Side-chain replacements in a minibinder for an Fe/B12 periplasmic-binding protein

The target, an Fe/B12 periplasmic-binding domain-containing protein from a Candidatus Rokubacteria bacterium (possibly one domain of it): MTARFTVDDLARPLALDRGARRIVSLAPACTECLIALGALDRLVGVEEHSDLPELGQVPRVGGFKHVDLDAVVALAPDLVVAASLHALTSAPALASRGVPVFVMRPHTLNDLVHGMARLAAIIGPMATPAARRASSMI

The starting binder, 90 residues long: MSLLELASILPSAGELESAEETLKVAKKYVKMYKEVGVSPKDVYEHHLKDAKSKDEEDREIGKYALKRAKKYLKKIEKSGKVKEFKKLFQ

The site has three parts. The target's strand residues from Phe5 to Ala15, with a loop at Asp9 and Leu10, meet the binder's helices 2 and 3. The target's Ser84, Ala87 and Leu88 meet helix 4, while its loop residues Arg105 and His107 face the binder's aspartates.

All structures and outcomes here come from computation, with nothing measured in the laboratory. Each candidate is built on and compared with the template, the best design so far.

1. Problem: Is the H46L candidate predicted to hold on to the target more tightly? Solution: Seemingly yes. In helix 3, the binder's His46 hydrogen-bonds to the backbone of the target's Asp9 and rests against Leu10 and Ala11. Leu46 keeps only the Leu10 contact, and the binder's Met32 also loses some packing. A nonpolar neighbor may suit Leu10 better than a polar ring that is costly to strip of water. H46L enters the template.

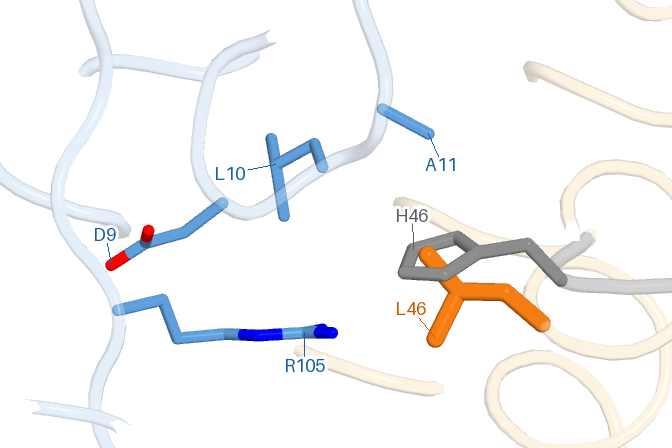
H46L beside the target's Asp9, Leu10 and Ala11, with the old side chain gray, the new one orange and target residues blue. The close-ups each come from a single predicted structure, whose polar contacts are dashed; the text counts only contacts that most of the models share.

2. Problem: Is Y33M worth synthesizing if the goal is tighter binding? Solution: No, it is predicted to bind worse. From helix 2, Tyr33 lies against the target's Phe5, Val7 and Pro13 and hydrogen-bonds to the backbone of Ala11. Methionine reaches only Phe5, probably because it offers neither a broad ring nor a hydroxyl. Tyr33 stays.

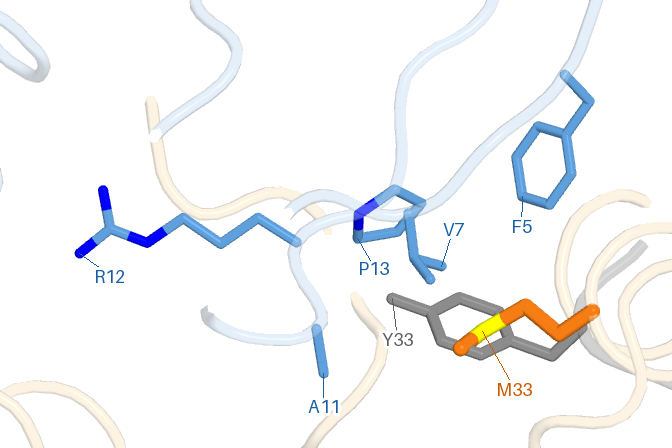
Y33M with the target's Phe5, Val7, Ala11 and Pro13.

3. Problem: What happens to affinity when M32E and Y64R are introduced together? Solution: Predicted affinity holds steady. Glu32 in helix 2 still touches the target's Phe5, and Arg64 in helix 4 still touches its Leu88, plausibly through their hydrocarbon stems. Elsewhere, the binder's Val36 gains the target's Val7 and its Glu60 gains Leu88, while its Glu57 lets go of Ser84 and Leu85. These shifts may cancel. Neither replacement is kept.

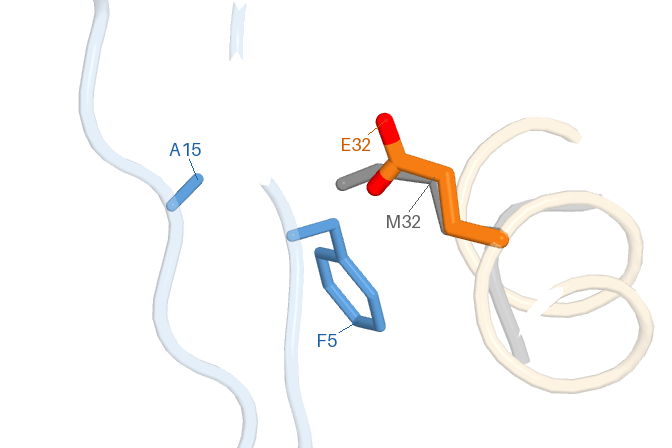
M32E near the target's Phe5 and Ala15.

4. Problem: Does the Y33W candidate grip the target more tightly? Solution: Seemingly not; its predicted grip loosens greatly. Where Tyr33 fits among the target's Phe5, Val7 and Pro13 and bonds to the Ala11 backbone, tryptophan yields no reliable bound arrangement. Its larger ring may not fit, and it lacks the hydroxyl. Together with Y33M, this suggests a need for tyrosine's particular shape and polar tip. The template is unchanged.

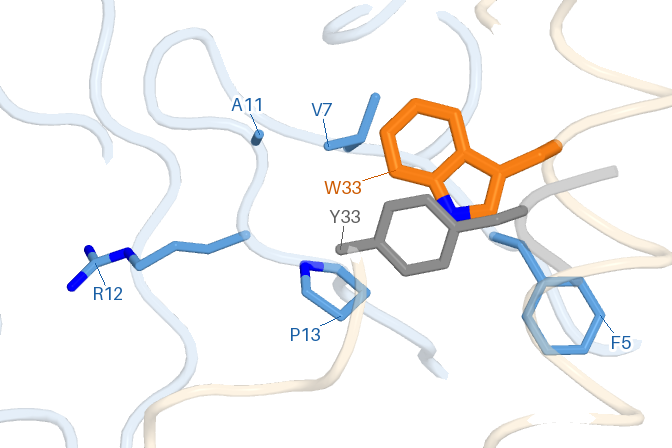
Y33W and the target's Phe5, Val7, Ala11 and Pro13.

5. Problem: Is a candidate with A13S and K41E worth making? Solution: Likely yes, as it is predicted to bind better. The binder's loop residue 13, which in this template touches the target's Ala95, does so as either alanine or serine. Position 41 in helix 3 makes no lasting target contact with either charge. The contacts do not explain the gain, and neither replacement can be credited alone. Both join the template.

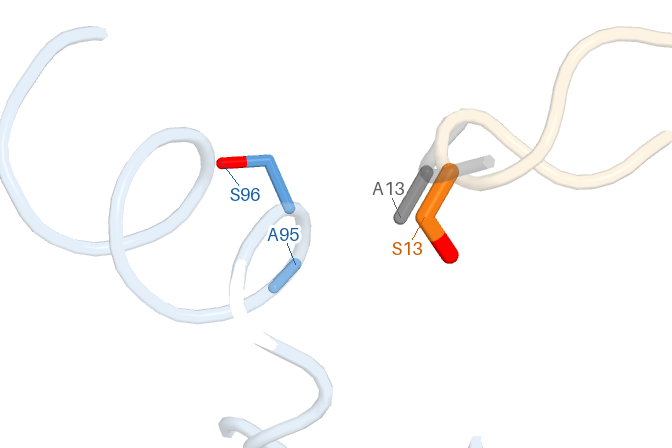
A13S next to the target's Ala95 and Ser96.

6. Problem: How does affinity respond to L46I with Y64H? Solution: Predicted affinity falls. Leu46 sits against the target's Leu10, whereas Ile46 only grazes Ala11. His64 keeps the tyrosine's contact with the target's Leu88. Isoleucine branches closer to the backbone and may be the wrong shape to reach Leu10, though the smaller, more polar ring at 64 could share the blame. Both are dropped.

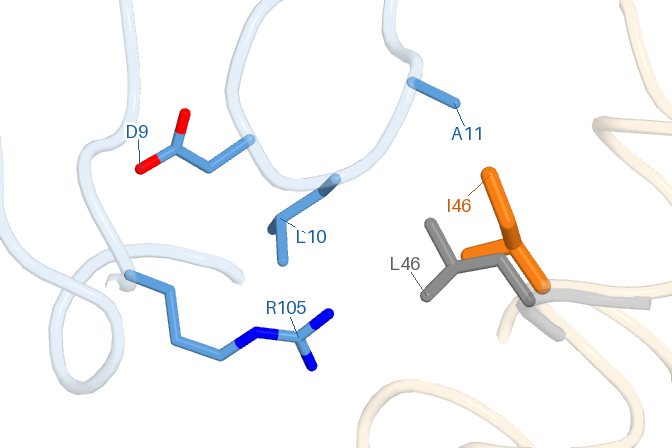
L46I beside the target's Asp9, Leu10 and Ala11.

7. Problem: Does E57R tighten the binder's hold? Solution: Seemingly not; the modelled grip stays similar. Glu57 in helix 4 hydrogen-bonds to the target's Ser84 and leans on Ser84 and Leu85. Arginine loses the bond but still leans on both. Neither that bond nor the negative charge appears essential when another long, flexible chain takes the place. Glu57 remains.

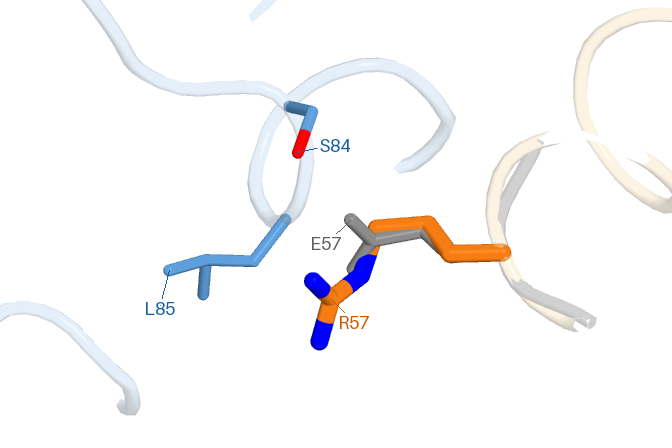
E57R with the target's Ser84 and Leu85.

8. Problem: Would H47R with D50N be worth synthesizing for tighter binding? Solution: No, the pair is predicted to bind far worse. In helix 3, His47 only brushes the target's Leu10, while Arg47 hydrogen-bonds to the backbone of Leu10 and Ala11. However, neutral Asn50 gives up the aspartate's salt bridge to the target's Arg105 and merely skims Leu10. The binder's Asp55 picks up a bridge to Arg105, and its Asp58 stops packing there. Disturbed charge pairing is a plausible cause, but the replacements are not tested apart. Neither is adopted.

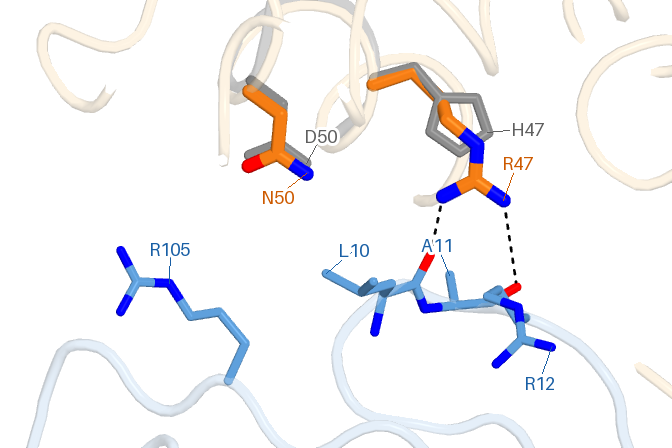
H47R and D50N near the target's Leu10, Ala11 and Arg105.

9. Problem: What happens to affinity when D58Q is introduced? Solution: It is predicted to fall. Asp58 in helix 4 nestles against the target's Arg105, forms a salt bridge with it and hydrogen-bonds to His107. Glutamine, longer and uncharged, hardly meets either. A new bond from the binder's Glu57 to the backbone of the target's Leu85 apparently cannot compensate. Asp58 is retained.

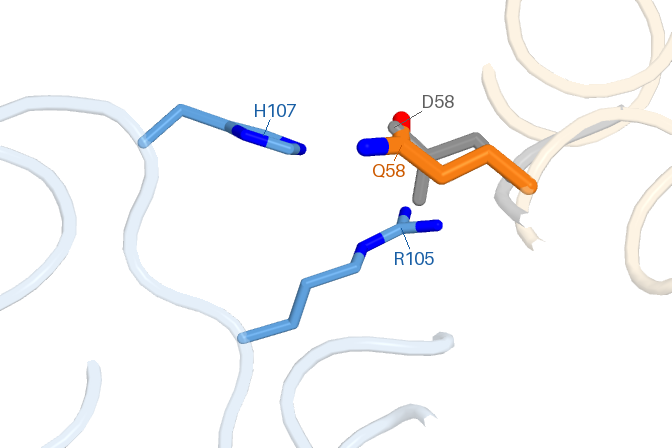
D58Q facing the target's Arg105 and His107.

10. Problem: Does a candidate carrying M32F and V36H hold on more tightly? Solution: Seemingly not; the predicted hold is far weaker. Met32 and Val36, a turn apart in helix 2, both touch the target's Phe5. With rings at both positions, no dependable placement on the target emerges. Crowding against the strand is possible, but there are no new contacts to show which replacement is responsible. The template stands.

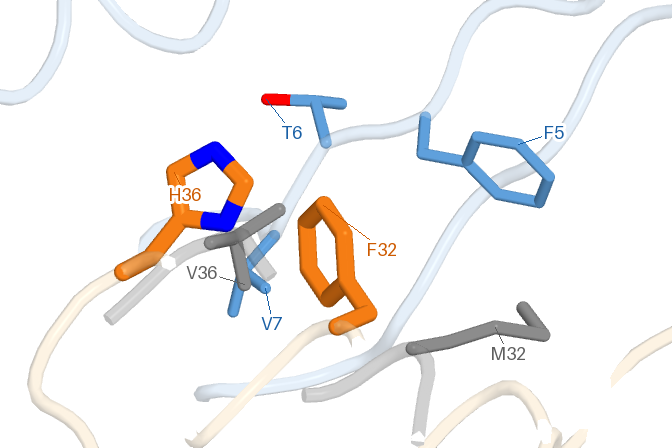
M32F and V36H by the target's Phe5, Thr6 and Val7.

11. Problem: Is D58Y worth making to improve binding? Solution: No, predicted binding is much worse. Tyrosine spreads over the target's Leu10, Ser84, Arg105 and Pro106, but forfeits the aspartate's salt bridge to Arg105 and hydrogen bond to His107. Elsewhere, the binder's Ile61 gains the target's Ser84, its Glu57 stops packing there, and its Tyr33 slips off Pro13. As with glutamine, losing the short acidic side chain seems costly, even with broader packing. D58Y is set aside.

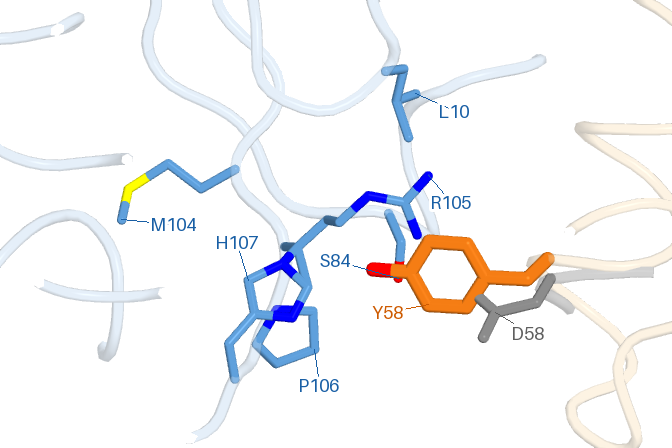
D58Y among the target's Leu10, Ser84, Arg105, Pro106 and His107.

12. Problem: What does E57F do to affinity? Solution: Predicted affinity falls sharply. Phenylalanine keeps the glutamate's contact with the target's Leu85 but loses both packing and hydrogen bonding with Ser84. That loss is an incomplete explanation, since candidate 3 also gives up Ser84 without a net penalty. Given that arginine is tolerated, a rigid, nonpolar ring may simply suit this spot poorly. The template keeps Glu57.

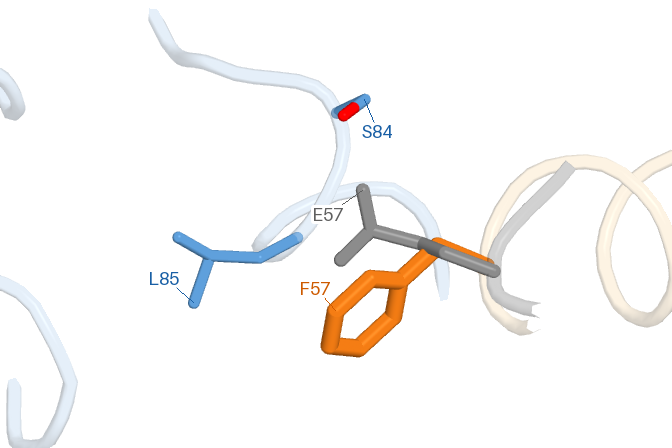
E57F with the target's Ser84 and Leu85.

13. Problem: Does the P11W candidate hold the target more tightly? Solution: Seemingly yes, and the predicted gain is large. The binder's Pro11, in helix 1, scarcely reaches the target's Pro13, whereas Trp11 lies against the target's Leu10 and Arg12. The binder's Ser12 also meets Arg12, and its Met32 regains Pro13 and Leu14, although its Tyr33 leaves Phe5. The broad indole ring probably helps by covering leucine and arginine surface that proline cannot reach. P11W is carried forward.

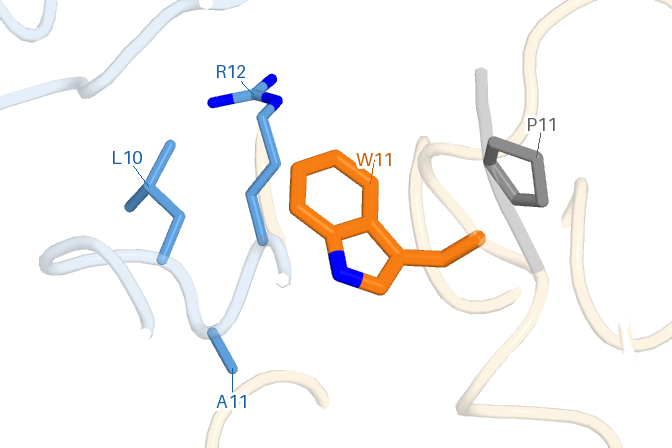
P11W with the target's Leu10, Ala11 and Arg12, the old binder laid onto the new pose.

14. Problem: Is K71R worth synthesizing for a tighter complex? Solution: Probably not; predicted binding looks unchanged. Neither lysine nor arginine at this helix 4 position stays in contact with the target, so exchanging one positive side chain for another presumably leaves the interface undisturbed. Lys71 stays.

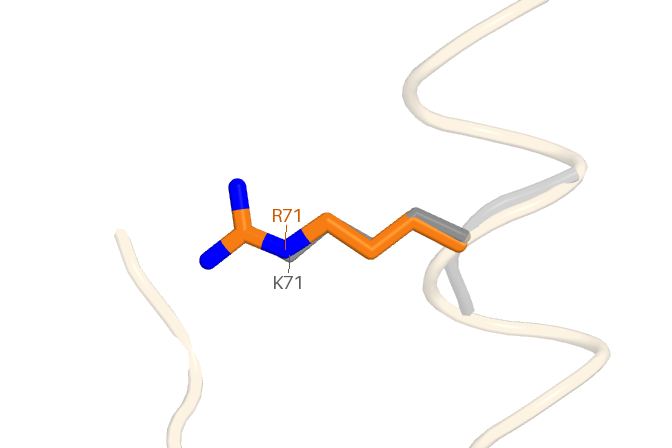
K71R, with no target residue close enough to be drawn.

15. Problem: What happens to affinity with E35R? Solution: It is expected to hold steady. Glutamate and arginine at this helix 2 position both rest on the target's Phe5. The contact probably uses the side chain's carbon stem, leaving the charge at its tip unimportant. The replacement is not kept.

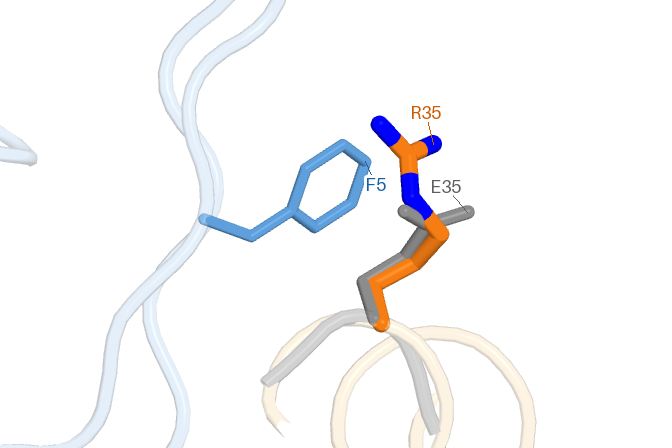
E35R against the target's Phe5.

16. Problem: Do V36E and D58E together strengthen the grip? Solution: Seemingly not; the modelled grip is much looser. Val36 packs against the target's Phe5 and Thr6. Glu36 trades Phe5 for Val7 and forms a salt bridge with the target's Arg118, while the binder's Val38 loses Val7. Glu58 keeps the hydrogen bond to the target's His107 but loses the aspartate's packing and salt bridge with Arg105. A charge beside the nonpolar strand residues, an overlong acid at 58, or both could be responsible. Neither is adopted.

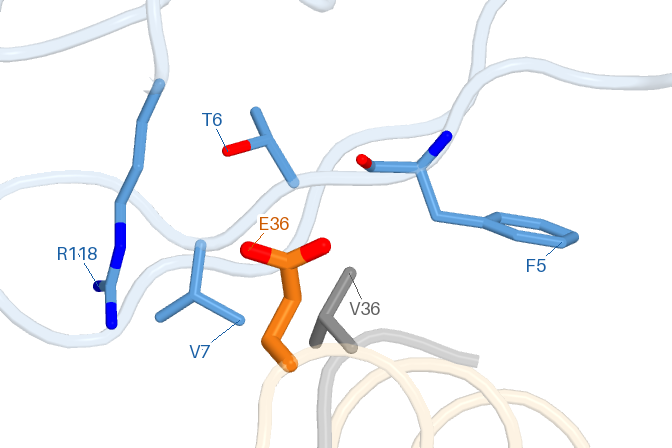
V36E near the target's Phe5, Thr6, Val7 and Arg118.

The best design is candidate 13, which carries P11W, A13S, K41E and H46L and is predicted, with a confidently modelled interface, to bind far better than the start: MSLLELASILWSSGELESAEETLKVAKKYVKMYKEVGVSPEDVYELHLKDAKSKDEEDREIGKYALKRAKKYLKKIEKSGKVKEFKKLFQ

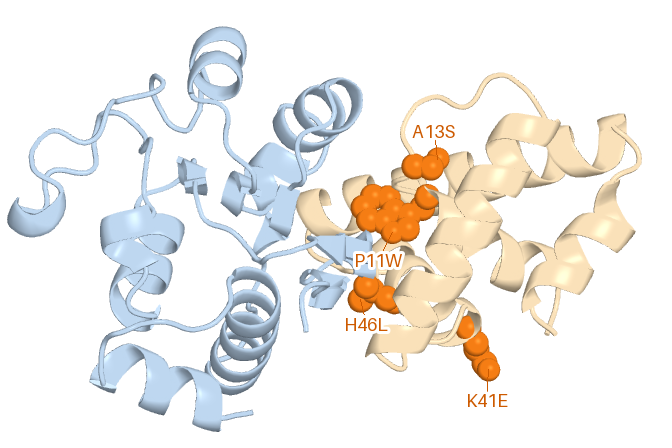
The final complex, with the target pale blue, the binder pale orange and side chains that differ from the start as orange spheres.

For this target, the predictions favor nonpolar cover around its Leu10, supplied by the binder's Leu46, Ile61 and Trp11, with the tryptophan also lying on the target's Arg12. Along the target's strands, they favor tyrosine at binder position 33, packed against Val7 and Pro13 and bonded to the Ala11 backbone. Beside the target's Phe5, compact Val36 appears the safest choice, although its alternatives are tested only in pairs. At the target's Arg105 and His107, they favor a short acid, the binder's Asp58, probably supported by Asp50. Binder positions 35 and 57 accept long, flexible side chains of either charge, and Ser13 and Glu41 are favored as a pair for reasons that remain unclear.

The predictions argue against methionine or tryptophan at binder position 33, phenylalanine at 57, rings at both 32 and 36, and any change that breaks the Asp58 salt bridge. Extra packing or new polar bonds elsewhere do not rescue the candidates that lose the original aspartate pairings with the target's Arg105.